A binder to this site on the bacterial 2-oxoglutarate ferredoxin oxidoreductase delta subunit faces a mixed surface. Cysteines and nonpolar side chains lie among amides, carboxylates and exposed loop backbone, and burying such polar groups is costly unless their hydrogen bonds to water are replaced.

Target sequence: MAKARGRIEVDIDRCKGCGICLNACPLDLLEMDPDTINVKGYQPMRIHSPEKCIGCTNCALMCPDVVITVERL

Starting antibody Fv: VH: QVQLVQSGAEVKKPGASVKVSCKAFGYTSTDHHMHWVRQAPGQGLEWVGWIYFGRGITNYAQKFQGRVTMTRDTSISTAYMELSRLRSDDTAVYYCARGYLGSSRLAIWGQGTMVTVSS VL: DIQMTQSPSSVSASVGDRVTIACRASESIYLFVNWYQQRPGKAPQLLIYASNYLESGVPSRFSGSGSGTDFTLTINSLQPEDFATYYCQQTRYPPYTFGGGTKLEIK

Folding the sequences together gives this model.
């Protein structure tokens, strides 16, 4: 079984819910969190299948607010 | 399953504008991008841009910047692409396309809308 | 803009043949390539995403490979329904350019 090759973290309170990172993920692993509104009133991003992350960093590179951190595992 | 149904064929004169609609049936989530891709007769596919349904944020290929406007109406699950100052080389089939989720994994395509620009 | 150079522009093959179609990016795009099939008069259909992931419902005779700049789509044991035009698309960053297409014709 393939294991995650990357892990992402989102600075939830700085995310503005723009959705750009969703489009950047080649494996379609990101969503806007349907259950969370952050302190600024935005629906932040979350990863729904973290075990499939390959650590490519494209979501972080495309984020205009620089709120995504990617760790290669 | 989501299905995309586009508006009907259009014939336009040079200098006019066209607005193509793309209505989604099925799930009504705004958590996705609608991409627009065109194909001139006998030619390949050309990416025009996308609109994020959630916030209405857009990204256009530079070739179309200043002539294309993408909008959406979340209440009727419909995306629109308007192209202005039409030229004969804008003659193409215009497709809307999206993923099942928010990515550029374009699994779901509309049937296409033929736009013919002729004098 | 990232150019996608697709080859060959056309290929003739028989049912049962193995066909390989190539796509080269003008700069590294890691594995950010999708492959599409388009039958005459129809919208494109997604076959492969992220270079080598098979889209749900696509027959296993289709496979993709490559990373960096050189990518391939392989069709094992061609079927009559596989005679179509195939496009690659880079998805690393906009504009999300397509290759010029490869028309696969029956010999």
């Amino acid at each position: 079984m393939a294991k995650a090759r990357g892990r992402i973290e989102v600075d939830i309170d700085r995310c503005k819910g723009c959705g750009i990172c969703l489009n950047a993920c080649p494996l379609d692993l990101l969503e806007m969190d349907p259950d969370t509104i952050n302190v600024k009133g935005y629906q932040p991003m979350r990863i729904h299948s973290p075990e499939k992350c390959i650590g490519c960093t494209n979501c972080a590179l495309m984020c205009p607010d620089v709120v995504i951190t990617v760790e290669r595992l | 399953q989501v299905q995309l149904v586009q508006s009907g064929a259009e014939v336009k004169k040079p200098g006019a504008s066209v607005k193509v609609s793309c209505k989604a049936f099925g799930y009504t989530s705004t958590d996705h991008h609608m991409h627009w891709v065109r194909q001139a007769p006998g030619q390949g596919l050309e990416w025009v841009g996308w609109i994020y349904f959630g916030r209405g944020i857009t990204n256009y290929a530079q070739k179309f910047q200043g002539r294309v406007t993408m909008t959406r109406d979340t209440s009727i699950s419909t995306a629109y692409m308007e192209l202005s100052r039409l030229r004969s080389d804008d003659t193409a089939v215009y497709y809307c396309a999206r993923g099942y989720l928010g990515s550029s994994r374009l699994a779901i395509w509309g049937q296409g809308t033929m736009v013919t620009v002729s004098s | 803009d990232i150019q996608m150079t697709q080859s060959p522009s056309s290929v003739s093959a028989s049912v049962g043949d193995r066909v390989t179609i190539a796509c080269r990016a003008s700069e590294s795009i890691y594995l950010f390539v999708n492959w599409y099939q388009q039958r005459p008069g129809k919208a494109p259909q997604l076959l492969i995403y992220a270079s080598n992931y098979l889209e749900s419902g696509v027959p296993s005779r289709f496979s993709g490979s490559g990373s960096g700049t050189d990518f391939t789509l392989t069709i094992n044991s061609l079927q009559p329904e596989d005679f179509a035009t195939y496009y690659c698309q880079q998805t690393r960053y906009p504009p999300y350019t397509f290759g010029g297409g490869t028309k696969l014709e029956i010999k």

Binder residues are marked HC (heavy chain) or LC (light chain), and unmarked residues are the target's. Numbering is sequential along each chain rather than by an antibody scheme. Structures and binding effects alike are computed predictions, not measurements.

Trial 1 makes HC D31N/I57T. In CDR-H1, HC D31 rests against M32 and hydrogen-bonds to its backbone, while HC I57 in CDR-H2 meets C18. The pair leaves the predicted hold on the target tighter than at the start. The asparagine preserves the M32 contacts, and the threonine only grazes C18. Elsewhere, HC H33 shifts its hydrogen bond from G19 to N23, and the HC Y100 backbone gains one to D28. Removing a negative charge near E31 may help, but neither change is tested alone. Both are carried forward.

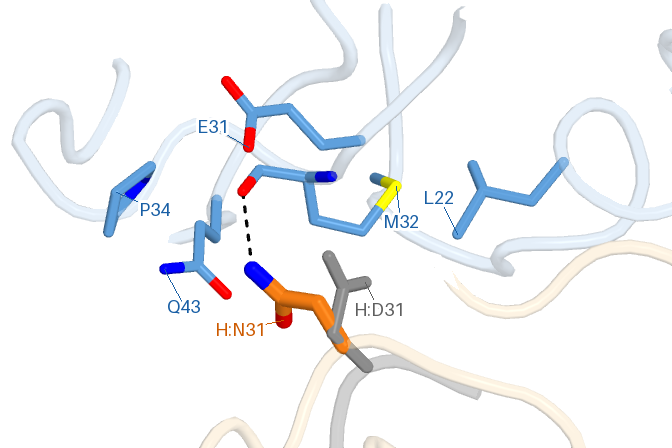
HC D31N near E31, M32 and Q43, with the old side chain gray, the new one orange and target residues blue. These views use one predicted model apiece and draw its polar contacts as dashes; a bond that most other predictions lack is treated as absent in the text.

Trial 2 makes HC Y100N in CDR-H3, where the tyrosine bonds to D28 through its backbone. This binder is a weaker predicted hit than the running best and is dropped. The asparagine scarcely reaches D28, and HC R105 loses its contacts with L27 and D28. A larger side chain may be needed to support the loop's shape.

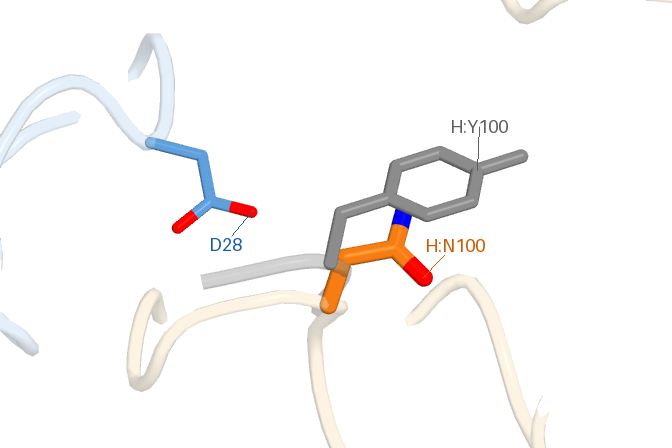
HC Y100N beside target D28.

Trial 3 replaces the same D28-bonded tyrosine through HC Y100R. When this is modeled, the complex is essentially unaffected, and the tyrosine stays. Arginine retains the backbone bond, suggesting that a long side chain can substitute for the ring where the short asparagine cannot.

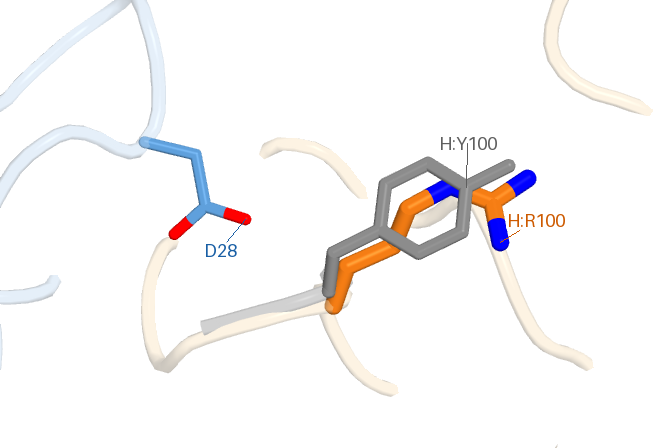
HC Y100R beside target D28.

Trial 4 makes HC S103R in CDR-H3, where the serine sits against D28 and bonds to it through both backbone and hydroxyl. With this change, predicted binding appears greatly diminished, and the serine is retained. The variant has no reliable placement on the target. Although arginine could pair with a carboxylate, it is probably too large for this close fit.

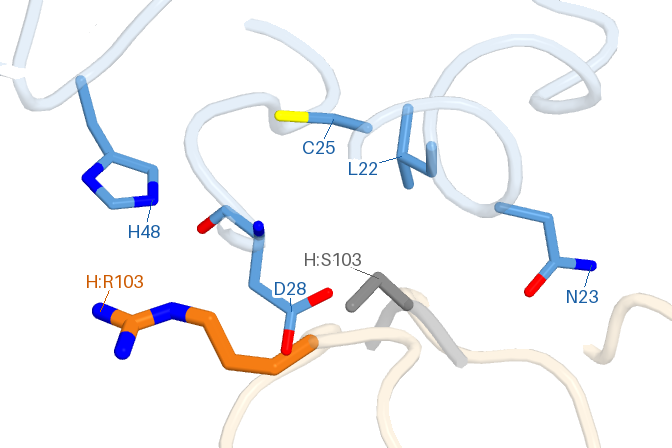
HC S103R with target N23, C25, D28 and H48.

Trial 5 combines HC R55D with LC L31F. The CDR-H2 arginine brushes K16, G17 and C18, and the CDR-L1 leucine lies against P26 and I54. The changes leave the computed hold about as it was, and neither is kept. The aspartate skims only C18, while the phenylalanine adds a C56 contact as LC Y30 loses one. Small gains and losses may cancel.

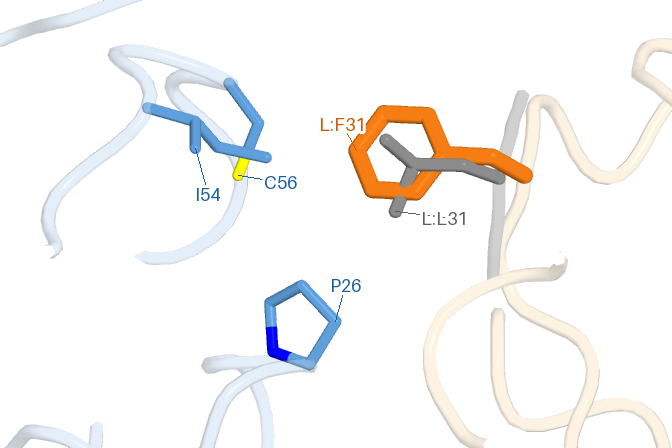
LC L31F with target P26, I54 and C56.

Trial 6 pairs HC R105G with LC R92K. The CDR-H3 arginine bonds to the L27 backbone and leans on D28, while the CDR-L3 arginine just reaches N58. The binder is a far weaker predicted hit than the running best and is set aside. Glycine makes no lasting contact, lysine grazes N58 and M62, and HC L101 and HC S103 each lose part of their grip on D28. A loosened CDR-H3 is the likelier cause, though the changes are not separated.

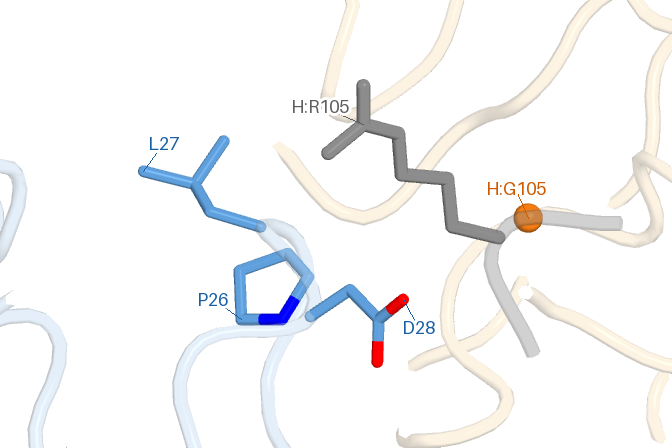
HC R105G with target P26, L27 and D28.

Trial 7 makes LC Y30K/F32W/Y49F. In CDR-L1, LC Y30 touches C56 and LC F32 covers P26, C56 and N58; the framework residue LC Y49 meets L27. The modeled complex is strongly destabilized, and the changes are discarded. No dependable bound arrangement emerges, so contacts cannot show whether the lost ring, the larger ring or the missing hydroxyl is responsible.

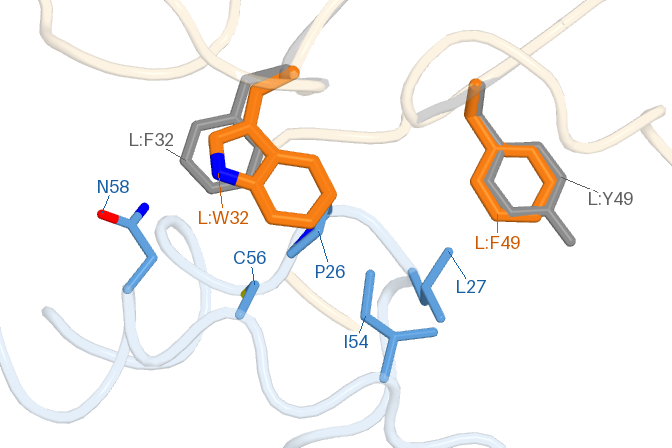
LC F32W/Y49F laid onto the earlier design's pose, near target P26, L27, C56 and N58.

Trial 8 joins HC Y52H to LC Y30T. The CDR-H2 tyrosine lies over C18 and G19, and the CDR-L1 tyrosine touches C56. In their replacements' presence, predicted binding appears sharply diminished, so neither is adopted. The binder cannot be placed with confidence. Both changes shrink an aromatic contact with a cysteine, and either could account for the loss.

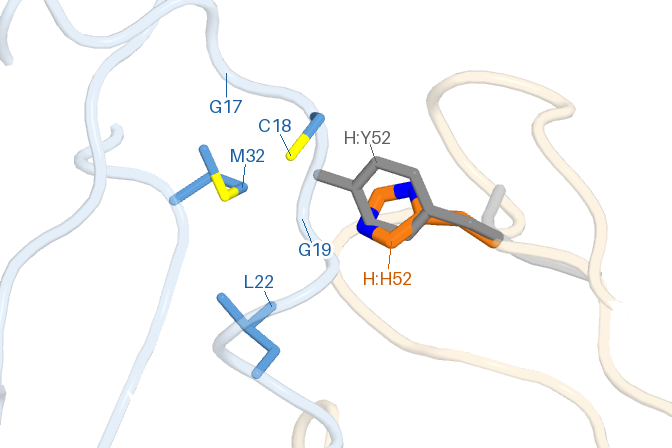
HC Y52H with target C18, G19, L22 and M32.

Trial 9 makes HC H33L/Y100R/L101I. In CDR-H1, HC H33 touches G19 and bonds to N23. The backbones of HC Y100 and HC L101 bond to D28, and the leucine also rests on D28, L29 and H48. The changes leave the predicted hold roughly unchanged and are not kept. HC L33 meets L22 and N23, HC R100 has no stable contact, and HC I101 retains only H48. New nonpolar contacts, including HC W50 with I20 and HC Y52 with L22, may offset the lost hydrogen bonds.

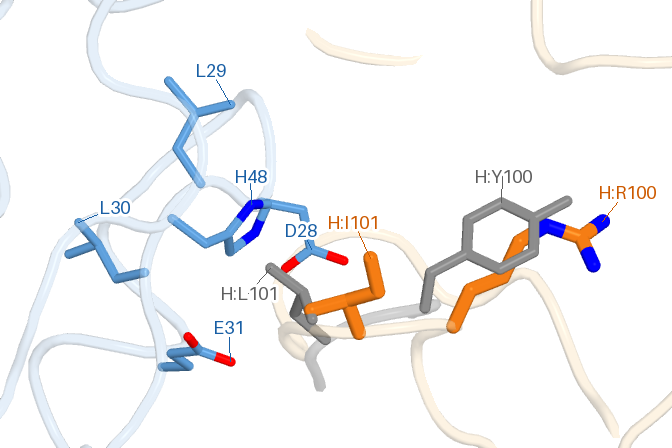
HC Y100R/L101I with target D28, L29 and H48.

Trial 10 makes HC Y52F, removing the hydroxyl from the ring over C18 and G19. This binder is a stronger predicted hit and becomes the running best. Phenylalanine keeps those contacts and also reaches M32. The patch, formed by cysteine, glycine and methionine, seems to prefer a ring without a hydroxyl to bury.

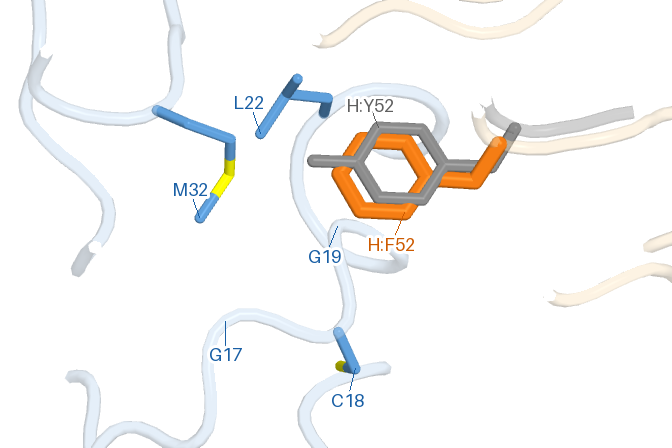
HC Y52F with target C18, G19 and M32.

Trial 11 combines HC F52W with LC A50Y/Y96N. The phenylalanine covers C18, G19 and M32, the CDR-L2 alanine hardly reaches P26 and L27, and the CDR-L3 tyrosine rests on N23. When these changes are modeled, the complex is stabilized, and all three are carried forward. Tryptophan covers the same patch, LC Y50 spreads across P26, L27 and I54, and LC N96 makes no persistent contact. Greater burial of nonpolar surface plausibly explains the gain, although this trial cannot apportion it.

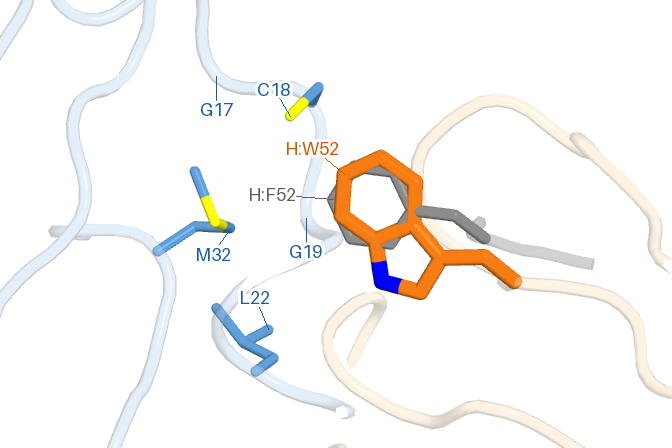
HC F52W with target C18, G19 and M32.

Trial 12 makes HC W52H, replacing the indole over C18, G19 and M32. With histidine present, computed binding appears greatly diminished, and tryptophan stays. The new ring only brushes L22 and M32, and HC H33 loses its packing against N23. Since tyrosine, phenylalanine and tryptophan all cover C18 and G19, histidine is probably too small and polar.

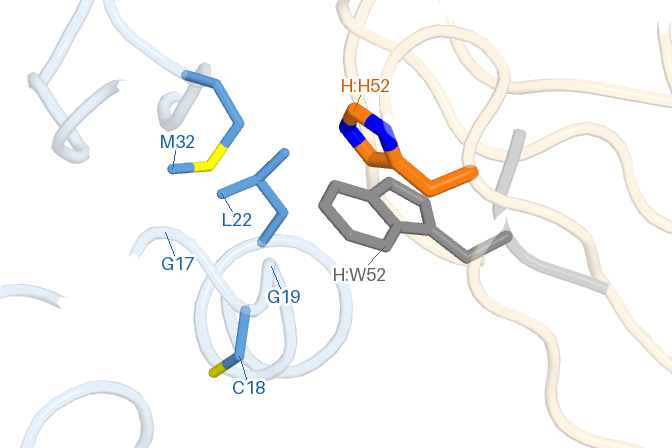
HC W52H with target C18, G19, L22 and M32.

Trial 13 makes HC R55Q/G102Y. The arginine now bonds to the K16 and G17 backbone, and the CDR-H3 glycine bonds through its own backbone to that of N23 and to D28. The pair leaves the predicted hold much looser and is rejected. Glutamine preserves the arginine's hydrogen bonds. Tyrosine meets L22 and E31 and keeps the D28 bond but loses the one to N23, while HC Y100 releases D28 and HC L101 leaves H48. This points to bulk distorting CDR-H3, though neither change is isolated.

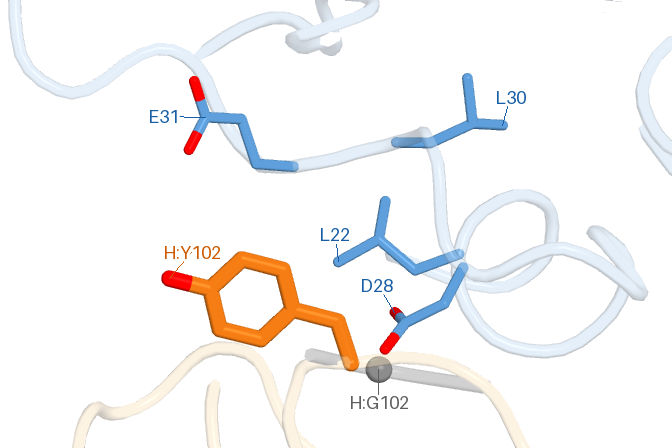
HC G102Y with target L22, D28 and E31.

Trial 14 makes LC Y50A, restoring alanine where tyrosine covers P26, L27 and I54. The binder is a weaker predicted hit than the running best, so tyrosine remains. Alanine reaches only P26. This single reversal shows that LC Y50 contributes in its own right, probably by shielding the nonpolar patch from water.

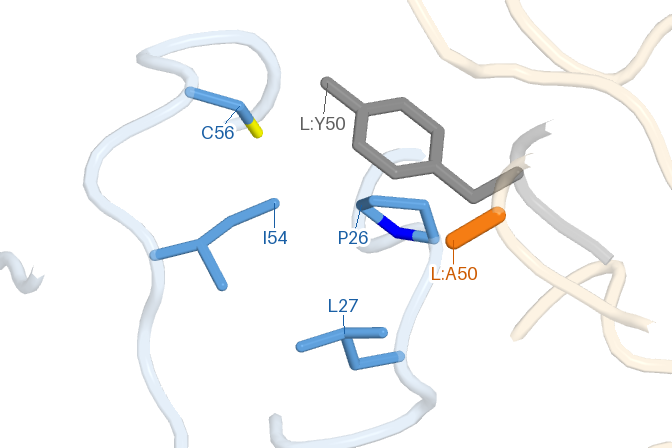
LC Y50A with target P26, L27 and I54.

Trial 15 makes HC G102S/S103L. The glycine bonds to N23 and D28, and the serine holds D28 by backbone and hydroxyl. The modeled complex is severely destabilized, and the pair is dropped. No trustworthy placement is found. Leucine cannot replace the hydroxyl bond, and both changes add bulk to a turn that probably has little room.

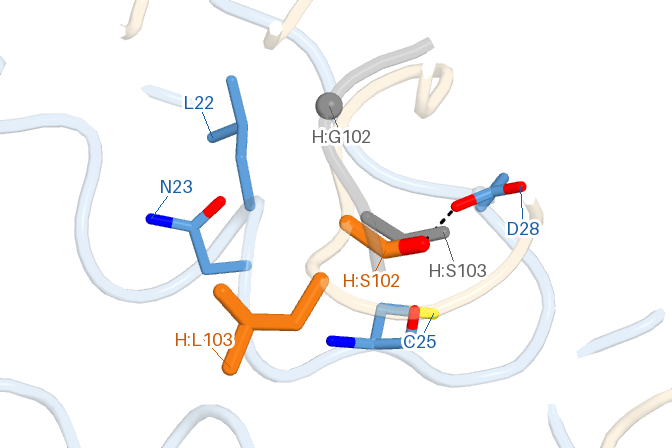
HC G102S/S103L with target L22, N23, C25 and D28.

Trial 16 combines HC W52P/Y100S with LC Y53V. The tryptophan covers C18, G19 and M32, HC Y100 bonds to D28, and LC Y53 in CDR-L2 lies against L27. With these changes, predicted binding appears far weaker, and none is kept. The bound geometry is too uncertain to assign contacts. Three aromatic side chains are lost together, which plausibly removes both packing and loop support, but their shares are unknown.

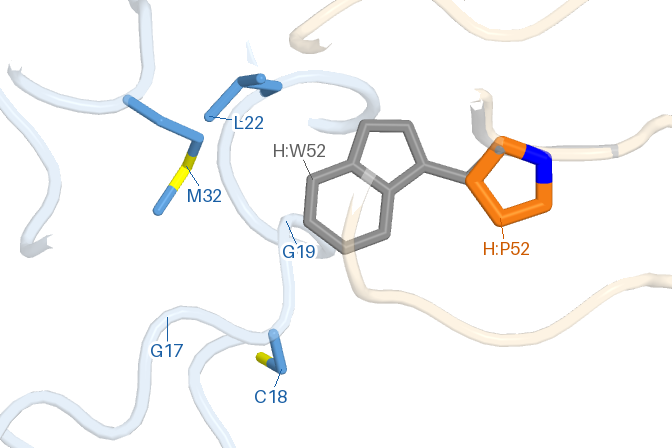
HC W52P laid onto the earlier design's pose, near target C18, G19 and M32.

The best design overall is that of trial 11, carrying HC D31N/Y52W/I57T and LC A50Y/Y96N. It is predicted to bind far better than the start, with a confidently modeled interface.

Final sequence: VH: QVQLVQSGAEVKKPGASVKVSCKAFGYTSTNHHMHWVRQAPGQGLEWVGWIWFGRGTTNYAQKFQGRVTMTRDTSISTAYMELSRLRSDDTAVYYCARGYLGSSRLAIWGQGTMVTVSS VL: DIQMTQSPSSVSASVGDRVTIACRASESIYLFVNWYQQRPGKAPQLLIYYSNYLESGVPSRFSGSGSGTDFTLTINSLQPEDFATYYCQQTRYPPNTFGGGTKLEIK

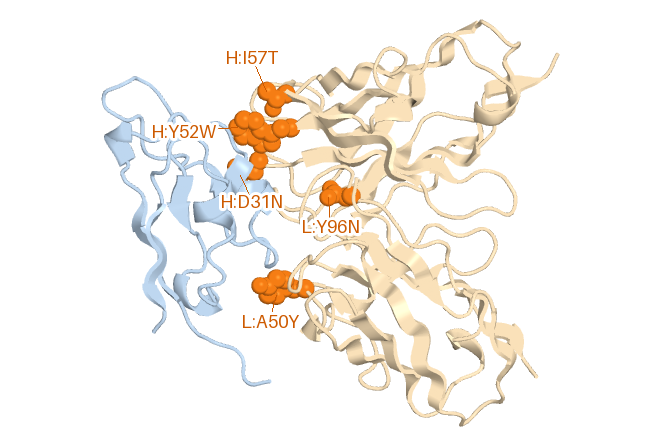
The final complex, with the target pale blue, the binder pale orange and side chains that differ from the start as orange spheres.

The predictions favor a polar center flanked by aromatic packing. At the center, HC residues 100 to 105 hydrogen-bond to N23, D28 and the L27 backbone, largely through their own main chain. The favored loop has tyrosine or arginine at HC 100, glycine at HC 102, serine at HC 103 and arginine at HC 105. On one flank, HC 52 needs a large hydrophobic ring over C18, G19 and M32: phenylalanine improves on tyrosine, and tryptophan fits, though its advantage over phenylalanine is not isolated. Nearby, neutral HC N31 bonds to the M32 backbone. On the other flank, tyrosine at LC 50 covers P26, L27 and I54, alongside LC F32, LC Y49 and LC Y53.

Single changes argue against histidine at HC 52, asparagine at HC 100, arginine at HC 103 and alanine at LC 50. Combined changes also caution, less directly, against enlarging HC G102, removing the HC R105 side chain or replacing several interface aromatics at once.